# Recognition of an aspartate racemase by a helical minibinder

A phenylalanine on one of the target's helices was the landmark of this site, with leucines, acidic side chains and proline-bearing segments nearby. The target was an aspartate racemase from Bacillaceae, and the binder a 75-residue miniprotein. All structures and outcomes here were computed, and none was measured in an assay.

Target sequence: MNKTIGILGGMGPFATLDLFGKILENTPAAVDQDHPRIIIYNNPKIPPRIHPACPSQSPLPELIKSAALLQKAGADFIIMPCHTAHIWYEEVQKHVSIPFYSMIKNTVRSIEHFYGNKENKKLLLLATETTIQSKLYESEFKDSSFSIIVPNSEEQKIVDKAIKVVKSGDINPRDFTIEKVNQMINQYKDDGVALLVGCCTEIPLMYPLFQTEMEMIDPTLLLAKLAIEKAMEEK

Starting binder sequence: MKVTRLEWFLRLRRMAEAVRKARENGGISREEARRYYEEFLEIYEAVKDNPAYAEIVLEVMKIFAEAAGIEVKLR

The predicted pose of the binder on its target:
């Protein structure tokens, strides 16, 4: 095993668990020693990855410290299983000398690789409102042939309820059904959308229940596969 | 029974992976589908007092019941 994976985690802890699980599940291994070395810094003390109320509430200092700790501990590269935290990706990269692979850039590169030759290049982002408003995916697709579509405000409420059900199930049952989610998704298919990108941990966990012909992209799974590939490269 | 948030998360991940693997390999045998169905019926019994969780587990059970050629039966 050639390279050690560094996971800048804790945003949230369950998103970190999901990435770790996907790495394990997708590593070809007959024995434990076939698995890569992984250093996980699960730091739930990183401030919210939303607009800070004041500069002292910015997640950036803790993100930098966490990345530096992973490098010092012997990680050969860093991955970060939080979409919204990528707002600070470029600045954090400046503070470490090891590679820091962006989940957003990897997802865009993968979509271009696998779907770049398809006639229909409209994609729907399903995510938290904060991730949508950050424009992270739109910025990375700017020079591509793909068209990015986001839910309107009413549709975003359906997405938010689906996310909440996955997180906790503390929701009025009248406010959520699988059928409501499928109705929304199928309307987008009828409007010519071909790809669905679940840009939070919770949405890809519901993919088995989506009744659609659209390709369904899981950025966390793509990041796990990238990490496995990079870990198998010789130092 | 009441499940914790962590237990729900892990069970949901288990169900999602099972469906993904069943679809990627050109399907699963009726015997394998029946074993998944029985596993997920136990999850249903654990979460049935939460209607939102129960709906999700039931939809997963229907997938494996269809693959196994059986009908969903609840207590």
């Amino acid at each position: 095993m050639n390279k050690t994976i560094g996971i800048l985690g804790g945003m949230g802890p369950f998103a970190t668990l999901d990435l770790f699980g996907k790495i394990l599940e997708n590593t070809p291994a007959a024995v434990d020693q076939d698995h890569p070395r992984i250093i996980i810094y699960n730091n739930p003390k990183i401030p919210p990855r939303i607009h800070p109320a004041c500069p002292s509430q910015s997640p950036l200092p803790e993100l930098i410290k966490s990345a530096a700790l992973l490098q010092k501990a012997g990680a050969d590269f860093i991955i970060m299983p939080c979409h919204t935290a990528h707002i600070w990706y470029e600045e954090v990269q400046k503070h470490v000398s090891i590679p820091f692979y962006s989940m957003i850039k990897n997802t865009v590169r993968s979509i271009e690789h696998f779907y770049g030759n398809k006639e229909n290049k409209k994609l729907l982002l399903l995510a938290t409102e904060t991730t949508i408003q950050s424009k992270l995916y739109e910025s990375e697709f700017k020079d591509s042939s793909f068209s990015i579509i986001v839910p309107n405000s009413e549709e975003q409420k359906i997405v938010d309820k689906a996310i909440k059900v996955v997180k906790s199930g503390d929701i009025n049952p009248r406010d959520f059904t699988i059928e409501k989610v499928n109705q929304m998704i199928n309307q987008y298919k009828d409007d010519g959308v071909a790809l669905l990108v679940g840009c939070c941990t919770e949405i890809p966990l519901m993919y088995p229940l989506f009744q659609t012909e659209m390709e369904m992209i899981d950025p966390t799974l793509l990041l796990a596969k990238l990490a496995i590939e990079k870990a198998m490269e010789e130092k | 029974m009441k499940v914790t948030r962590l237990e729900w998360f892990l069970r949901l991940r288990r169900m999602a992976e099972a469906v993904r693997k069943a679809r990627e390999n050109g399907g699963i045998s009726r015997e394998e589908a029946r074993r998944y169905y029985e596993e997920f019926l136990e999850i249903y019994e654990a979460v049935k007092d939460n209607p939102a969780y129960a709906e999700i587990v039931l939809e997963v059970m229907k997938i494996f019941a269809e693959a196994a050629g059986i009908e969903v039966k609840l207590r």

The binder presented its first and third helices to the site. Each round introduced mutations into the best binder so far, called the parent sequence.

## The first helix and its surroundings

Round 1 combined p.Trp8Val and p.Arg13Asn. Binder Trp8 had hydrogen-bonded to the backbone of target Val166, while Arg13 lay against target Leu205 and formed salt bridges with Asp18 and Glu25. With both mutations in place, predicted engagement was far poorer than for the parent sequence, and no reliable binding geometry emerged. Valine lacks the indole's hydrogen-bond donor and asparagine lacks arginine's charge, so either loss could have mattered.

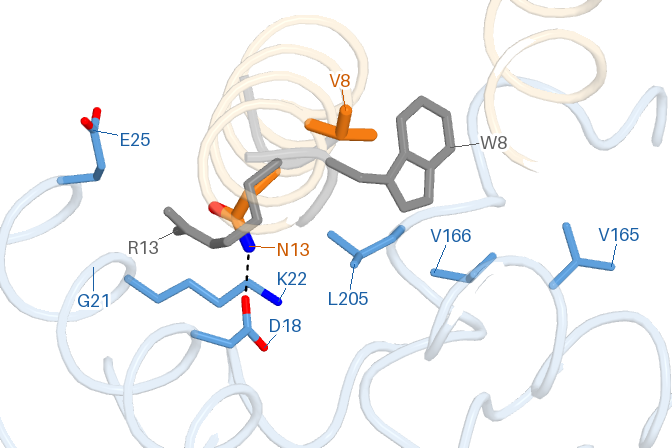
Mutations p.Trp8Val and p.Arg13Asn near target Asp18, Glu25 and Val166, with old side chains gray, new ones orange and target residues blue. Throughout, dashed lines are the polar contacts of just the one model drawn; a bond that most other predictions lack is treated as absent in the text.

Round 2 paired p.Ala16Lys with p.Tyr53Arg. Binder Ala16 had rested on target Leu205 and Pro208; Tyr53 had touched target Ser168 and Gly169, hydrogen-bonding to the serine's backbone. The pair was predicted to be strongly unfavorable, and the binder could not be placed with confidence. A long, charged lysine may have fitted badly in alanine's nonpolar niche, although its effect was not isolated.

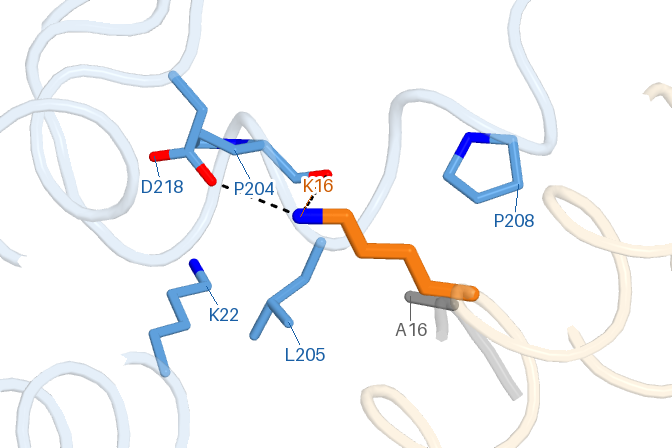
Mutation p.Ala16Lys beside target Leu205 and Pro208.

Round 3 brought p.Phe9Met and p.Arg13Ala. Binder Phe9 had nestled among target Phe14, Leu17, Asp18, Thr201 and Leu205, near the salt bridges of Arg13. Relative to the parent sequence, the mutations greatly weakened the predicted association, leaving the docking uncertain. An aromatic ring and a positive charge disappeared together, and either could have been responsible.

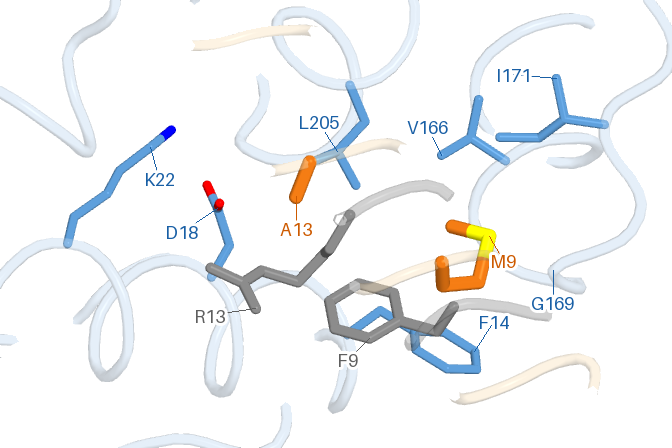
Mutations p.Phe9Met and p.Arg13Ala near target Phe14, Asp18 and Leu205.

Round 4 tested p.Phe9Arg with p.Arg23Tyr. Unlike the well-surrounded Phe9, binder Arg23 had only grazed target Tyr207 and Pro208. This variant was predicted to engage the target much less well and had no dependable orientation. Both replacements of Phe9 removed a flat ring from a largely hydrophobic patch, a plausible cost, though neither was tested alone.

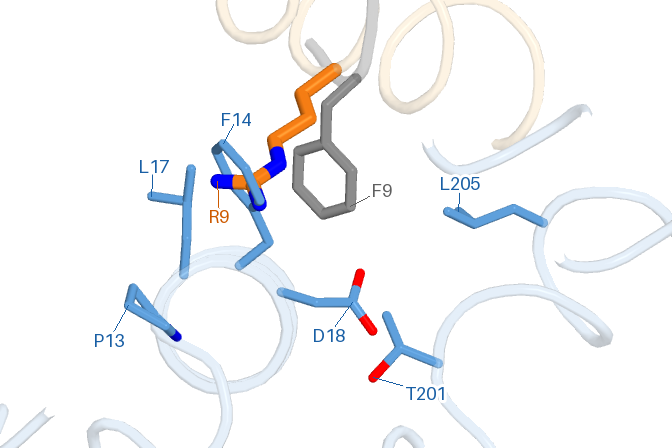
Mutation p.Phe9Arg laid onto the earlier pose, among target Phe14, Leu17 and Leu205.

Round 5 introduced only p.Leu12Arg, where the binder's leucine had lain against target Val166 and Leu205. The computed effect was highly unfavorable, and no convincing complex formed. Placing a charged group between two aliphatic side chains probably cost it its water without supplying a partner.

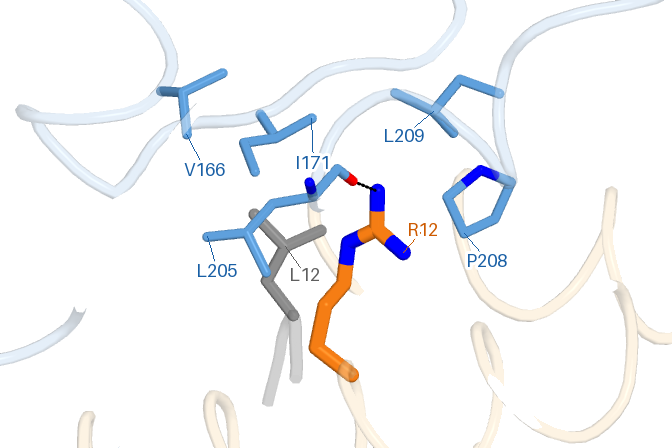
Mutation p.Leu12Arg near target Val166 and Leu205.

Round 6 made p.Arg5Lys. Binder Arg5 had leaned on target Phe14 and hydrogen-bonded to the backbone of Lys167. The mutation left the predicted association essentially unaltered, and the parent sequence was retained. Lysine lost the hydrogen bond but touched target Phe14 and Ser168, suggesting that either long, basic side chain could serve here.

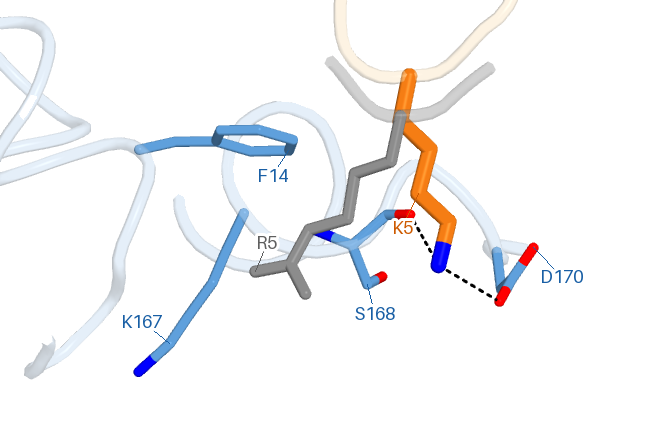
Mutation p.Arg5Lys near target Phe14, Lys167 and Ser168.

Round 7 joined p.Leu6Tyr to p.Arg23Tyr. Binder Leu6 had contacted target Phe14, while Arg23 sat at the fringe of the site. With the two tyrosines in place, modelled engagement fell far below that of the parent sequence, and the binder's position became uncertain. Tyrosine may have crowded target Phe14, but the mutation at position 23, shared with round 4, could equally have been the cause.

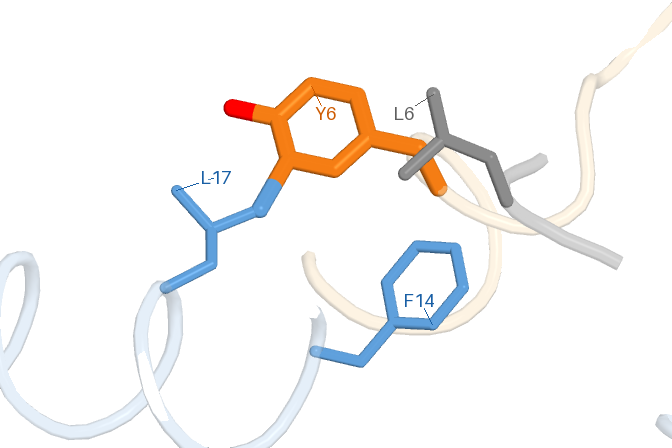
Mutation p.Leu6Tyr beside target Phe14 and Leu17.

Round 8 examined p.Arg13Asn alone, at the binder residue that bridged target Asp18 and Glu25. It was predicted to be severely unfavorable, again without a trustworthy docking. This mutation was therefore sufficient for a loss like that of round 1, leaving the role of Trp8 unresolved. A short, neutral amide presumably could neither span the two carboxylates nor offset their charge.

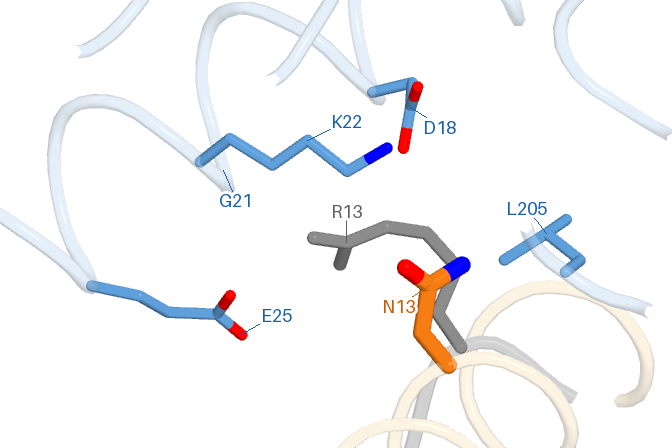
Mutation p.Arg13Asn facing target Asp18 and Glu25.

## The third helix and the target loops

Round 9 combined p.Tyr53Lys and p.Glu59Arg. Binder Tyr53 had met target Ser168 and Gly169, whereas Glu59 had only brushed target Ile178 and Leu209. Relative to the parent sequence, the pair greatly strengthened the predicted association, and both mutations were carried forward. Lys53 made no persistent contact, and Arg59 lay near the like charge of target Arg174, so their own contacts did not explain the gain.

The binder had, however, shifted. Its Val19 and Arg20 reached target Tyr207 and its Arg13 reached target Gly21, while Trp8 lost its hydrogen bond and Phe9 left target Asp18 and Thr201. The benefit may have come from this new seating and could not be assigned to either mutation alone.

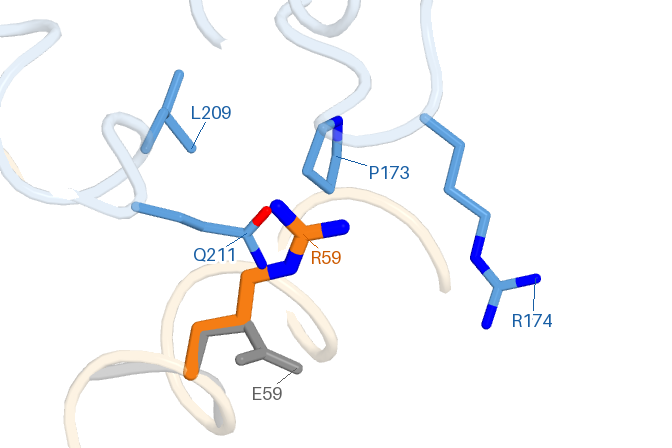
Mutation p.Glu59Arg near target Pro173 and Arg174, with the old binder laid onto the new pose.

Round 10 applied p.Glu17Gln and p.Glu55Ala to the new parent sequence. Binder Glu17 had skimmed target Leu221; Glu55 had lain against target Pro173 and formed a salt bridge with Arg174. The variant was predicted to engage the target far less well. Gln17 gained a hydrogen bond to target Glu25, but Ala55 held no stable contact, and the binder moved. Losing the salt bridge was a likely contributor, although the mutations were not separated.

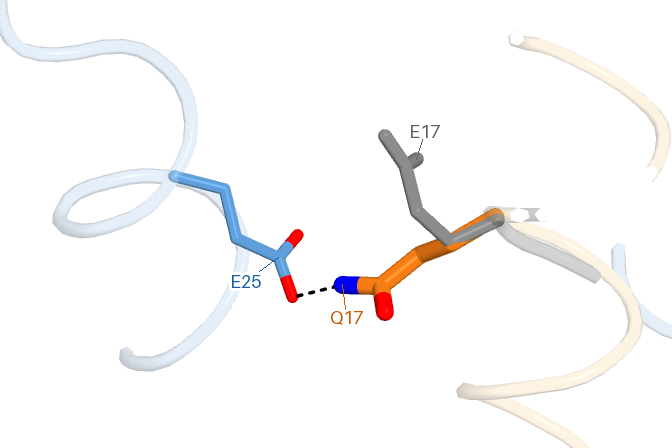
Mutation p.Glu17Gln beside target Glu25, with the old binder laid onto the new pose.

## From the acidic patch to the outer rim

Round 11 paired p.Arg13Met with p.Ala16Leu. Besides its two salt bridges, binder Arg13 now hydrogen-bonded to the backbone of target Asp18 and touched Gly21 and Leu205; Ala16 rested on target Pro208. The computed effect was strongly unfavorable, with no credible placement. Methionine offered length without charge, in keeping with the losses seen for other neutral replacements, though leucine's bulk may also have interfered.

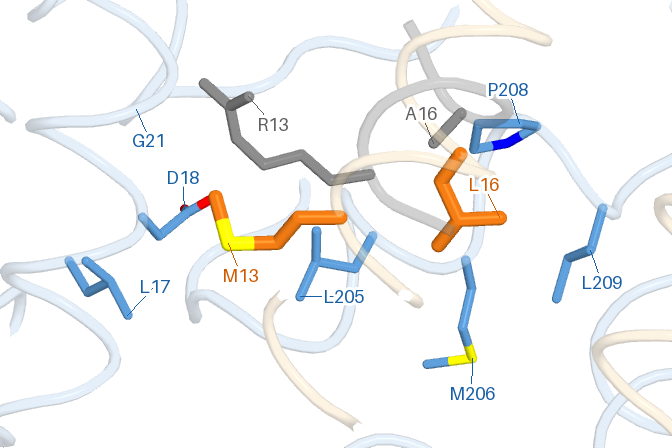
Mutations p.Arg13Met and p.Ala16Leu near target Asp18, Leu205 and Pro208.

Round 12 made p.Arg23Glu alone. Since the shift in round 9, binder Arg23 had hydrogen-bonded to the backbone of target Thr212 and touched Glu213. The mutation sharply weakened the predicted association. Glu23 found no lasting partner, and the binder moved, taking its Val19 off target Tyr207 and its Arg20 off target Leu221. Glutamate cannot donate arginine's hydrogen bond and was probably also repelled by this acidic loop.

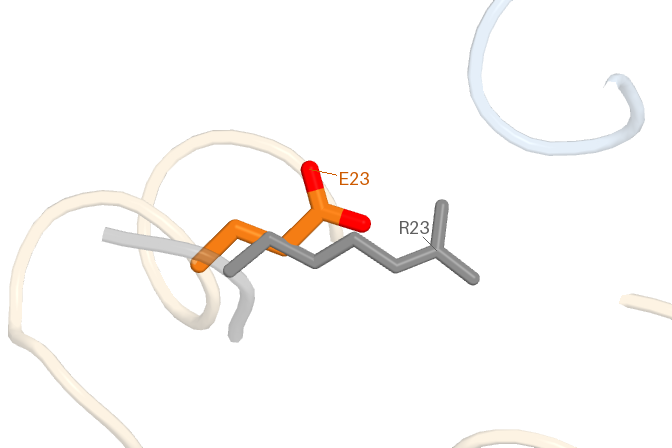
Mutation p.Arg23Glu, with the old binder laid onto the new pose and no target residue close enough to draw.

Round 13 tested p.Met15Phe with p.Arg23Asn. Binder Met15 had only lightly touched target Pro208, while Arg23 held the Thr212 loop. With these mutations in place, predicted engagement was much worse than for the parent sequence. Phe15 settled against target Pro208 and Leu209, but Asn23 kept no consistent contact, and the binder slid off target Tyr207. As in round 12, losing arginine's reach and charge was a plausible cause, although the phenylalanine could have contributed.

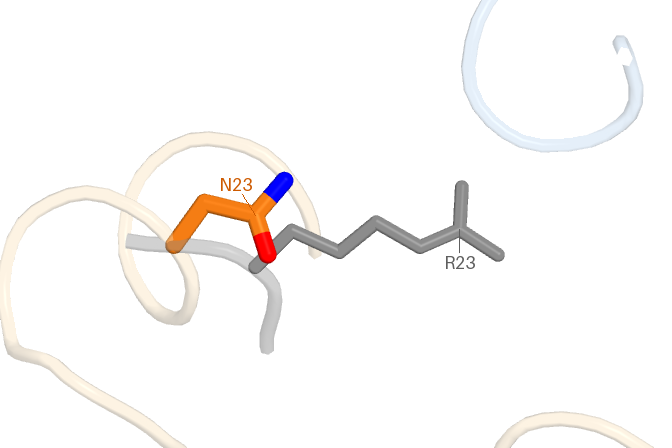
Mutation p.Arg23Asn, with the old binder laid onto the new pose and no target residue within drawing range.

## The proline contacts and the periphery

Round 14 introduced p.Arg11Tyr, at a binder position with no regular target contact. The mutation was predicted to be favorable, though less so than the pair in round 9, and it entered the parent sequence. Tyr11 made no regular contact either. Binder Phe9 regained target Asp18 and Arg23 reached target Met216, while Arg13 and Val19 lost some packing. The effect was presumably indirect, and the contacts did not establish its cause.

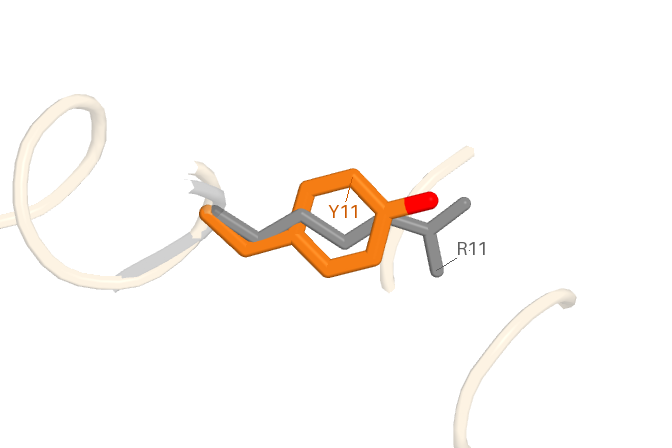
Mutation p.Arg11Tyr, with no target residue near enough to be shown.

Round 15 combined p.Met15Phe and p.Ala16Gln, at two binder residues that both rested on target Pro208. Relative to the parent sequence, they greatly weakened the predicted association. Gln16 hydrogen-bonded to target Lys22, Asp218 and the backbone of Pro204, and touched Leu205, while Phe15 scarcely met Pro208. The binder shifted, and its Arg13 and Arg23 both lost their hydrogen bonds to the target backbone. Larger side chains may have displaced the helix at a cost the new bonds could not repay.

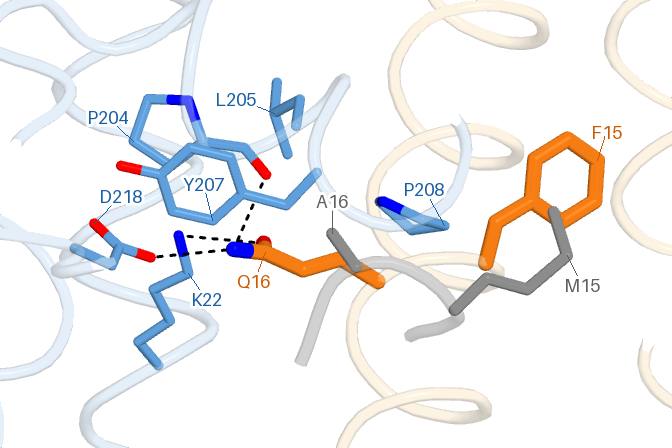
Mutations p.Ala16Gln and p.Met15Phe near target Lys22, Pro204, Pro208 and Asp218.

Round 16 made p.Ala52Gly, where the binder's alanine had touched target Asn172. The variant was predicted to engage the target about as well as the parent sequence, which was kept. Gly52 made only glancing contact with target Ile171 and Pro173, suggesting that the methyl group had contributed little.

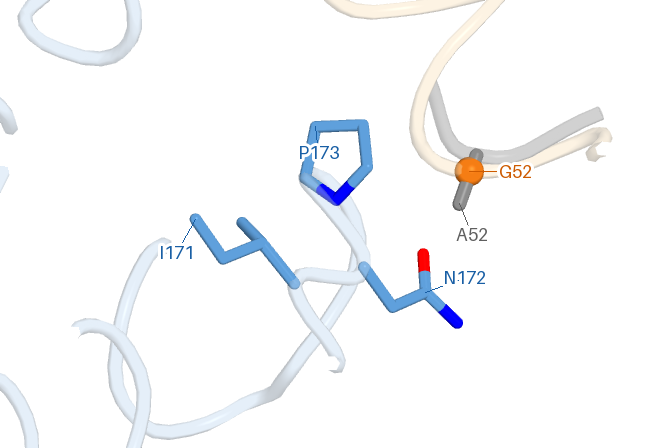
Mutation p.Ala52Gly beside target Ile171, Asn172 and Pro173.

## The interface as a whole

The best design was that of round 14, carrying p.Arg11Tyr, p.Tyr53Lys and p.Glu59Arg. Its interface was modelled with confidence, and its predicted binding far surpassed that of the starting binder.

Final binder sequence: MKVTRLEWFLYLRRMAEAVRKARENGGISREEARRYYEEFLEIYEAVKDNPAKAEIVLRVMKIFAEAAGIEVKLR

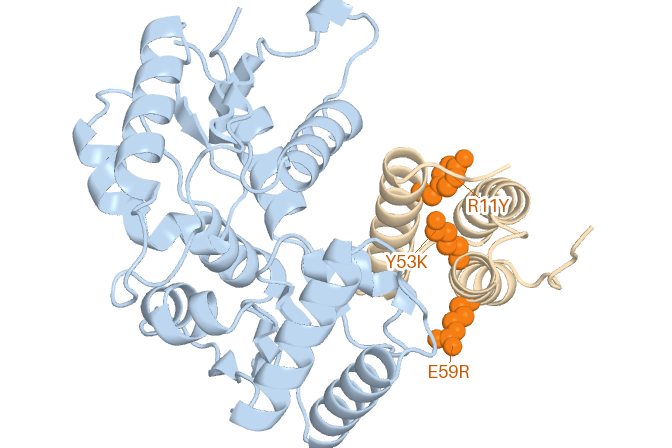
The final complex, with the target pale blue, the binder pale orange and the side chains that differ from the start as orange spheres.

The predictions favored a binder with hydrophobic contacts flanked by well-placed charges. Single mutations gave the firmest evidence: arginine at position 13 for target Asp18 and Glu25, arginine at 23 for the Thr212 and Glu213 loop, and leucine rather than arginine at 12, which finally rested on target Pro208. Paired mutations suggested keeping an aromatic ring at 9 for target Phe14, Leu17 and Leu205, a small residue at 16 against Pro208, and an acidic one at 55 for Arg174.

Binder position 5 tolerated lysine and position 52 glycine. Tyr11 and the Lys53–Arg59 pair were favored, apparently through indirect effects. The changes to avoid were neutralizing Arg13, reversing the charge at 23, putting a charge into the hydrophobic contacts and, less certainly, enlarging residues 15 and 16, even when doing so created new contacts.